# Side-chain swaps in an antibody Fv against RimM

The target was the PRC barrel domain of ribosome maturation factor RimM from Shewanella putrefaciens.

Target sequence: EDEFYWRDLIGCEVVNTTGYNMGIVDQIVETGSNDVLLVKANAKDSFGKVERMIPFVPEQFIKTVDVQGKQILVDWDPDF

Starting Fv, numbered sequentially along each chain: VH: QVQLQESGPGLVKPSQTLSLTCSFSGFSLTTNRDLLGWIRQPSGKGLEWLAYIIGGDVTFYNPSLKSRLTISKDTSKNQVSLKITSVTAADTAVYFCARDRGSGKSYWGQGTLVTVSS VL: DIQMTQSTSSLSASVGDRVTITCRASQRISNNLAWYQQKPGKAVKLLIYYANKLQSGVPSRFSGSGSGTDYTLTISSLQQEDFATYFCQQSLGFRYTFGQGTKLEIK

All structures and effects on binding were computed by a predictive model, and none was measured.

## VH S103K + VL G93A

This pair was computed to be favorable and became the parent for subsequent designs. VH S103 had lacked a steady partner, whereas lysine formed a salt bridge with target D79. VL G93 had only grazed the target, but alanine's methyl group settled against the hydrophobic target residues V29 and V36. Either swap could have supplied the gain.

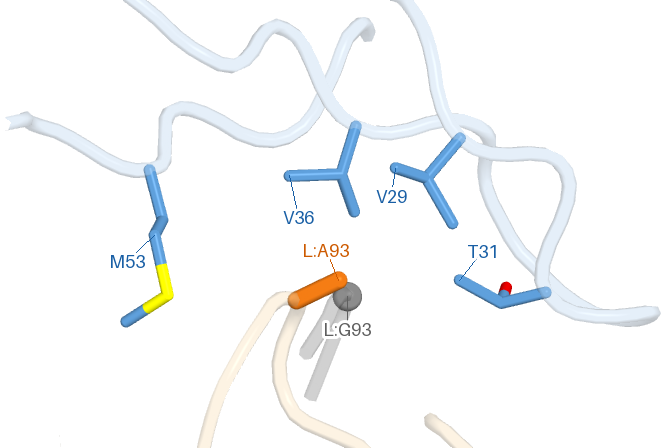
VL G93A beside target V29, T31, V36 and M53, with the old residue gray, the new one orange and the target blue. Throughout, dashed lines are the polar contacts of just the one model drawn; a bond that most other predictions lack is treated as absent in the text.

## VH N32T + VL S30Y

Predicted binding was essentially unchanged, and the parent was kept. The VL tyrosine traded serine's hydrogen bond to target E51 for one to target Q27, and lay against target L38 and E51. The VH threonine lost asparagine's contact with target F61. Gains and losses may have cancelled.

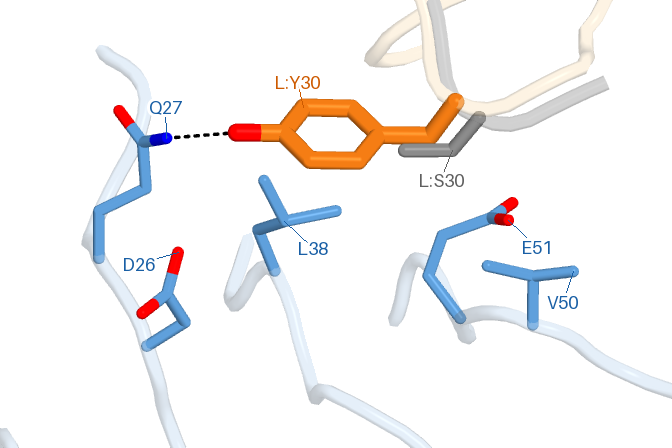
VL S30Y among target D26, Q27, L38, V50 and E51.

## VH N32R + VL Y50Q

These swaps were predicted to destabilize the complex and were dropped. The VH arginine kept contact with target F61 and added a salt bridge to target D75. The VL glutamine, however, lost tyrosine's hydrogen bond to the backbone of target V50, and VL S30 released target E51. Those losses may have outweighed the new charge pair.

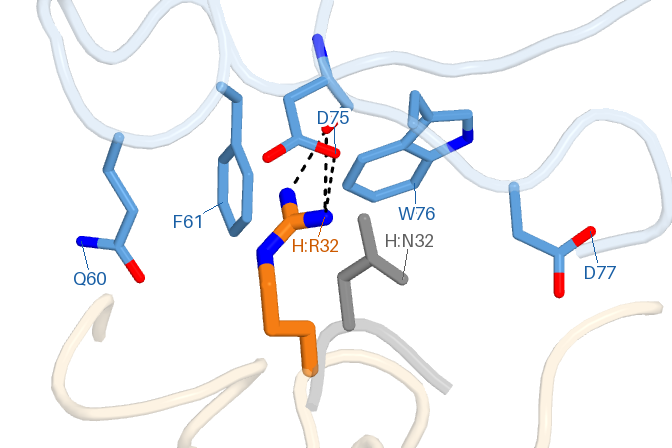
VH N32R near target F61, D75, W76 and D77.

## VH R33H + VH V58F + VL R95Y

The design was expected to be a much weaker binder and was set aside. Each new ring added contacts: VH H33 with target D77, VH F58 with target N34 and Q60, and VL Y95 with target G32 and S33. Meanwhile VH T59 lost its backbone hydrogen bond to target N34, and VH F60 left target N34 and V36, suggesting that the rings displaced well-seated neighbors.

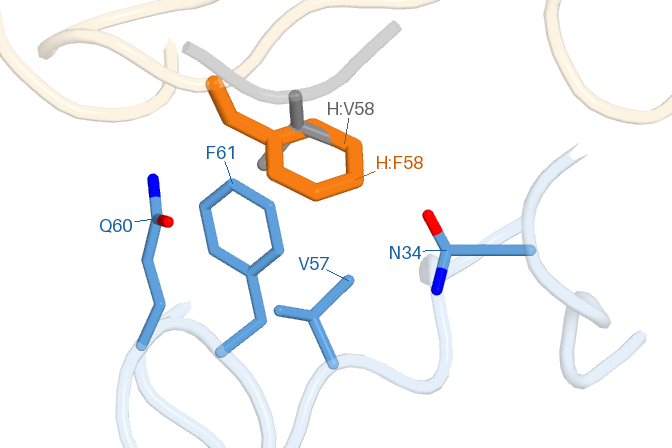
VH V58F with target N34, V57, Q60 and F61.

## VH L35A + VH G55Y + VL I29V

Predicted binding was improved, making this the new parent. Where VH G55 had only brushed target Q60, tyrosine met the aromatic ring of target F61. VH A35 gave up most of leucine's contact with target F80, and VL position 29 still had no steady partner. Next to it, VL R28 gained salt bridges to target D26 and E51. Both ring packing and charge pairing plausibly helped, but no swap was isolated.

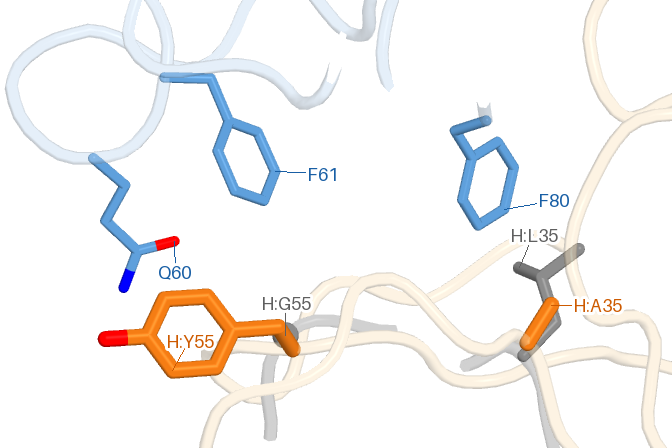
VH G55Y and VH L35A with target Q60, F61 and F80.

## VH D34N + VH K103S

This combination was predicted to be neutral, so the parent stood. VH K103 had reached target F47, K49 and D79, whereas serine only hydrogen-bonded to target K49. VH position 34 skimmed target F80 before and after. The lysine's salt bridge thus appeared dispensable here.

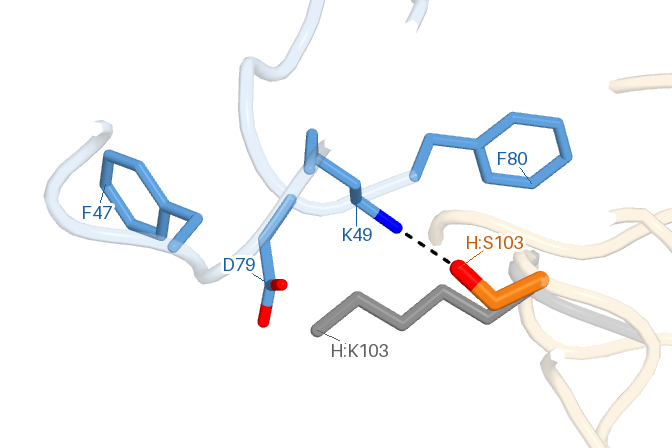
VH K103S near target F47, K49, D79 and F80.

## VH R33M + VL A93I

The pair was computed to be unfavorable and was not kept. The VH methionine exchanged arginine's salt bridge to target D75 for nonpolar contact with target W76 and F80. The VL isoleucine held target V29 but reached target L38 instead of V36, while VL L92 lost its own contact there. The branched side chain may have crowded a space suited to alanine.

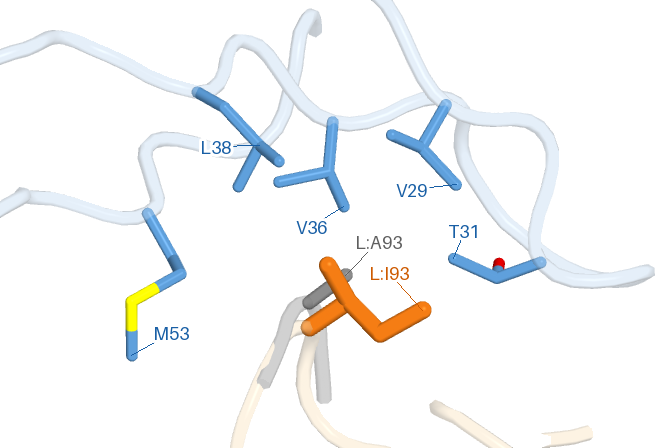
VL A93I among target V29, T31, V36, L38 and M53.

## VH D34S + VH G102F + VH K103T

Predicted binding was sharply reduced, and the parent remained. VH F102 rested on target F80, which glycine had scarcely reached, while VH position 34 stayed marginal. VH T103 touched target D79 but could not pair with its charge, and VL R28 lost its bridge to target D26. Since losing the lysine had been tolerated earlier, replacing a flexible loop glycine was a plausible, unproven cause.

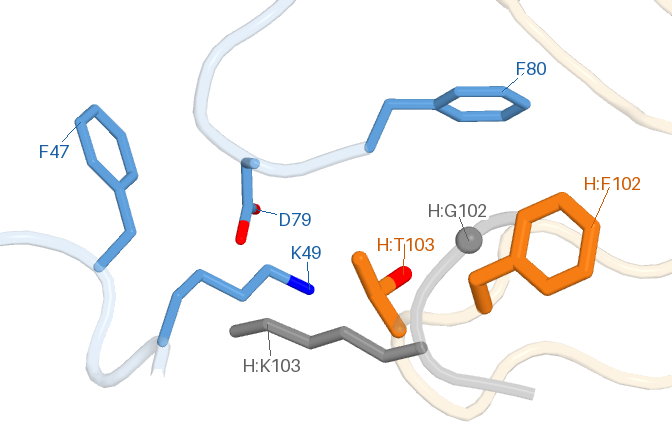
VH K103T and VH G102F with target F47, K49, D79 and F80.

## VH K103S + VL A93G

These reversions were predicted to be strongly deleterious and were discarded. The VH serine lost the salt bridge to target D79, and the VL glycine left target V29 and V36 almost untouched. VL R28 also lost its bridges to target D26 and E51. Because VH K103S had been tolerated alongside VH D34N, the missing alanine methyl was the likelier cause.

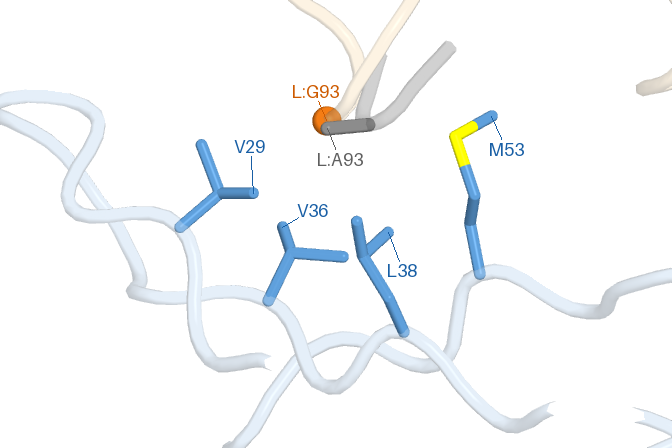
VL A93G facing target V29, V36, L38 and M53.

## VL A93Y + VL F94K

A weaker binder was expected from these swaps, and neither was retained. VL F94 had nestled among target V36, M53, P55, W76 and F80, but lysine kept only the last. VL Y93 left alanine's site to hydrogen-bond with the backbone of target V50 and E51, and the Fv shifted. A charge probably suited the hydrophobic patch poorly, and the tyrosine may have been too large.

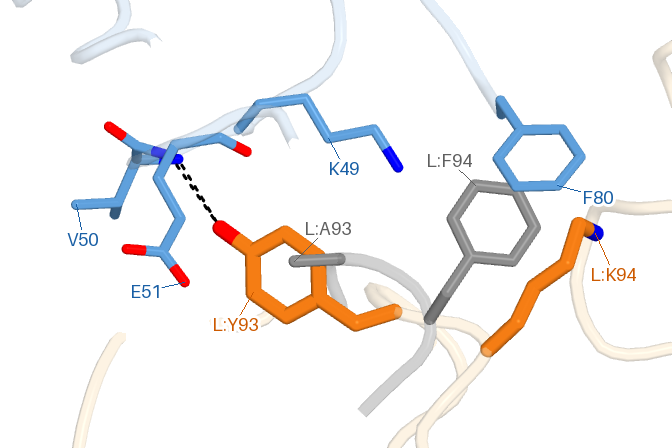
VL A93Y and VL F94K with target K49, V50, E51 and F80, the old binder overlaid on the new pose.

## VH D100K + VH R101G

Predicted binding was about the same, leaving the parent in place. Both positions made only glancing contact with target F80, before and after. That peripheral role may explain why reversing one charge and deleting another mattered so little.

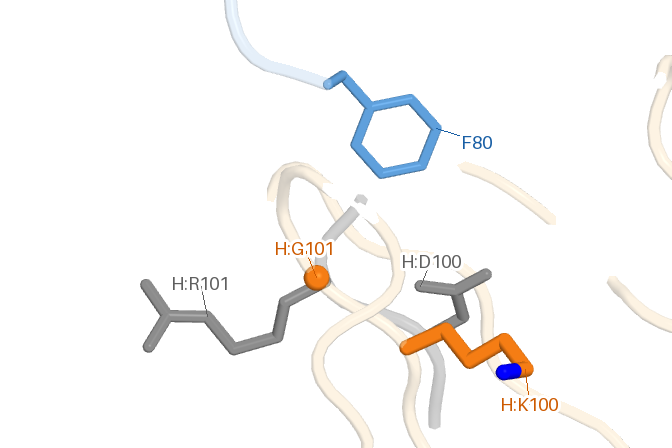
VH D100K and VH R101G near target F80.

## VL Y50S + VL F94L

The two swaps were predicted to destabilize the complex severely and were abandoned. In the parent, VL Y50 lay against target K49 and hydrogen-bonded to the backbone of target V50, while VL F94 filled the hydrophobic patch. Smaller side chains may have fallen short of these partners, but the new Fv could not be placed reliably, so its contacts were unknown.

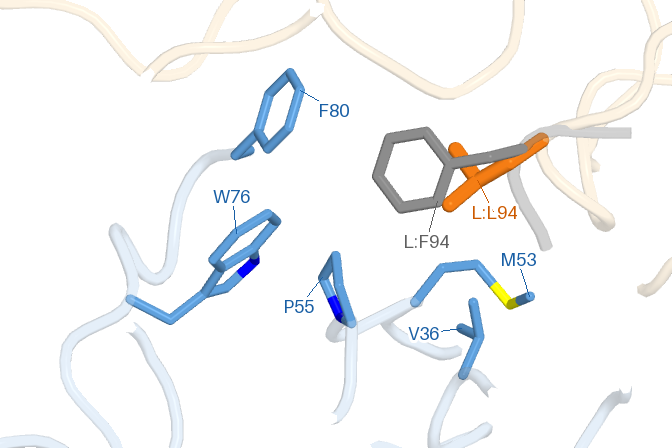
VL F94L with target V36, M53, P55, W76 and F80.

## VH F60Y + VL S30R + VL A93W

This design was computed to be highly unfavorable and went no further. It altered the residues that had served target N34, V36 and P55 (VH F60), target E51 (VL S30), and target V29 and V36 (VL A93). No trustworthy binding geometry emerged. Tryptophan overfilling the alanine site would fit the isoleucine and tyrosine results, although the other swaps could have contributed.

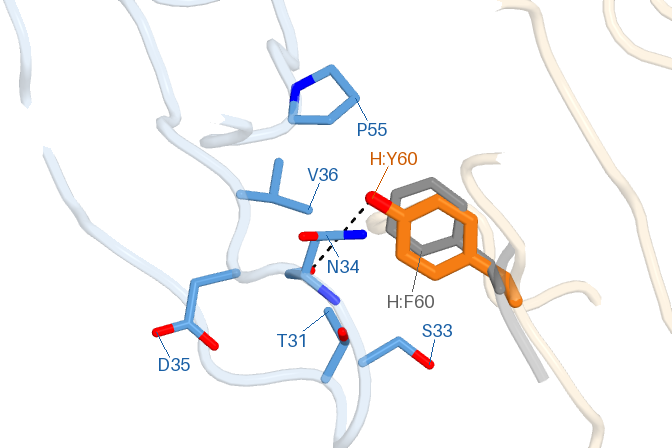
VH F60Y beside target S33, N34, V36 and P55.

## VH V58H + VL Y50N

Predicted binding was greatly reduced, and the parent was again retained. The Fv docked differently, with VH H58 meeting target L38, E51 and M53 instead of valine's partners, target V57 and F61. VL N50 kept none of tyrosine's contacts. A polar ring at a hydrophobic site, the lost tyrosine, or both may have undone the original arrangement.

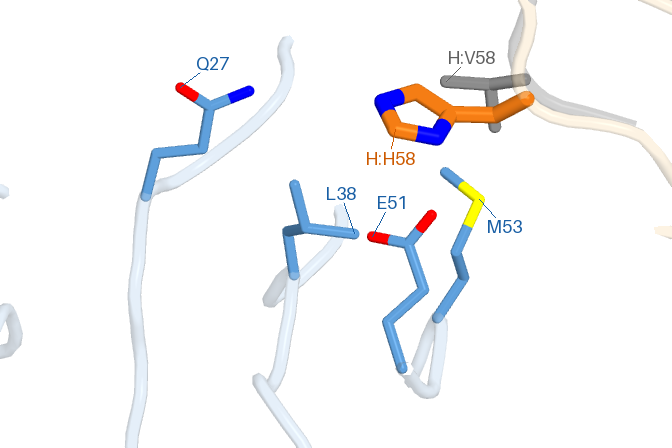
VH V58H with target Q27, L38, E51 and M53, the old binder overlaid on the new pose.

## VH N32S + VL S91G

These swaps were predicted to be beneficial and were carried into the parent. VH position 32 had no persistent target contact with either side chain, and VL position 91 only grazed target M53 in both designs. The contacts did not explain the gain.

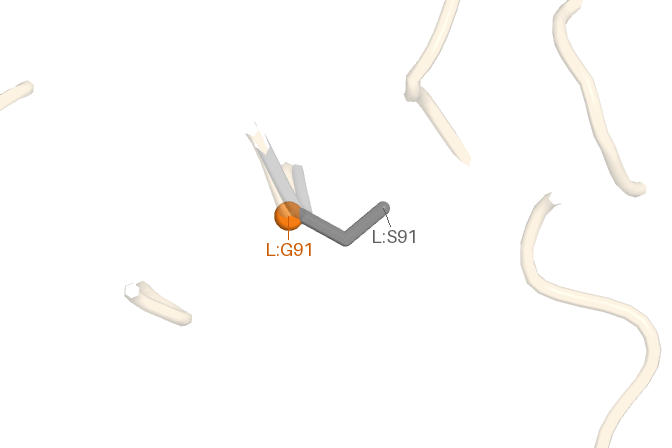
VL S91G, with no target residue close enough to be drawn.

## VH K103D + VL R28Q + VL L92F

The combination was predicted to be deleterious and was not adopted. VH D103 paired with target K49 in place of lysine's partner, target D79. VL F92 extended leucine's contact with target L38 to V29 and M53. VL Q28, however, lost arginine's salt bridges to target D26 and E51 and its hydrogen bond to target Q27, perhaps costing more than the added packing returned.

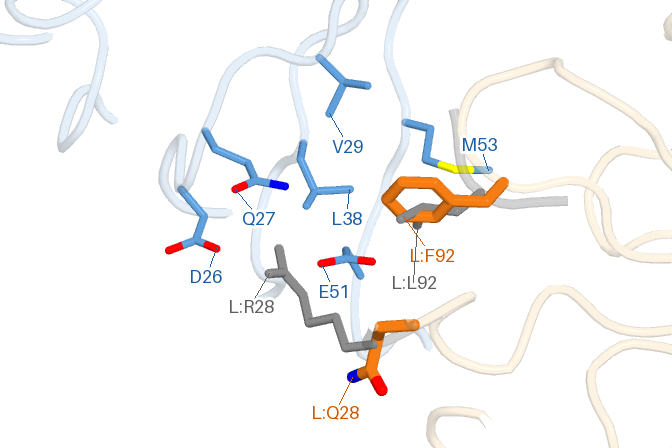
VL L92F and VL R28Q with target D26, Q27, V29, L38, E51 and M53.

## The resulting Fv

The best design carried VH N32S + L35A + G55Y + S103K and VL I29V + S91G + G93A. It was expected to be a much stronger binder than the starting Fv, and its interface was modelled with confidence.

Its sequence: VH: QVQLQESGPGLVKPSQTLSLTCSFSGFSLTTSRDALGWIRQPSGKGLEWLAYIIYGDVTFYNPSLKSRLTISKDTSKNQVSLKITSVTAADTAVYFCARDRGKGKSYWGQGTLVTVSS VL: DIQMTQSTSSLSASVGDRVTITCRASQRVSNNLAWYQQKPGKAVKLLIYYANKLQSGVPSRFSGSGSGTDYTLTISSLQQEDFATYFCQQGLAFRYTFGQGTKLEIK

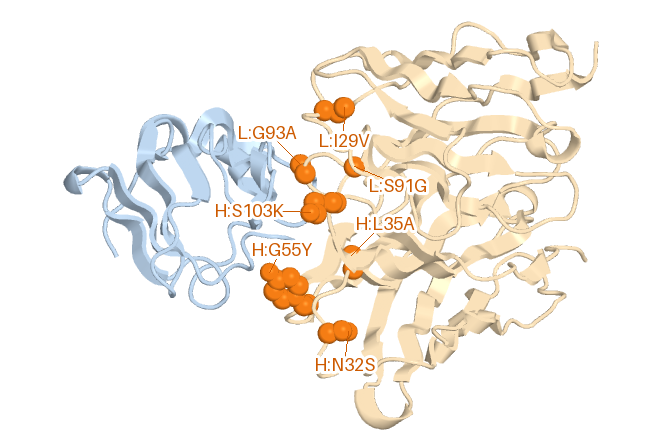
The whole final complex, with the target pale blue, the Fv pale orange and side chains that differ from the start as orange spheres.

## What the target wanted from a binder

The predictions favored closely sized nonpolar side chains at the center: alanine at VL 93 against target V29 and V36, and phenylalanine at VL 94 among target V36, M53, P55, W76 and F80. Aliphatic VH I54 and V58 and aromatic VH Y55 covered the surface around target F61, while VH F60 lay on target V36 and P55.

At the rim, they favored polar partners: a positive VL R28 for target D26 and E51, and tyrosine at VL 50 for target K49 and the V50 backbone. VH K103 complemented target D79 but appeared less essential.

Although swaps always came in groups, predicted binding fell in every design that replaced VL A93, VL F94, VL Y50 or VH V58. The predictions therefore argued against glycine or bulk at VL 93, removing the rings at VL 50 and 94, and introducing a ring at VH 58. They also disfavored large side chains that gained contacts while their neighbors lost hold of the central patch.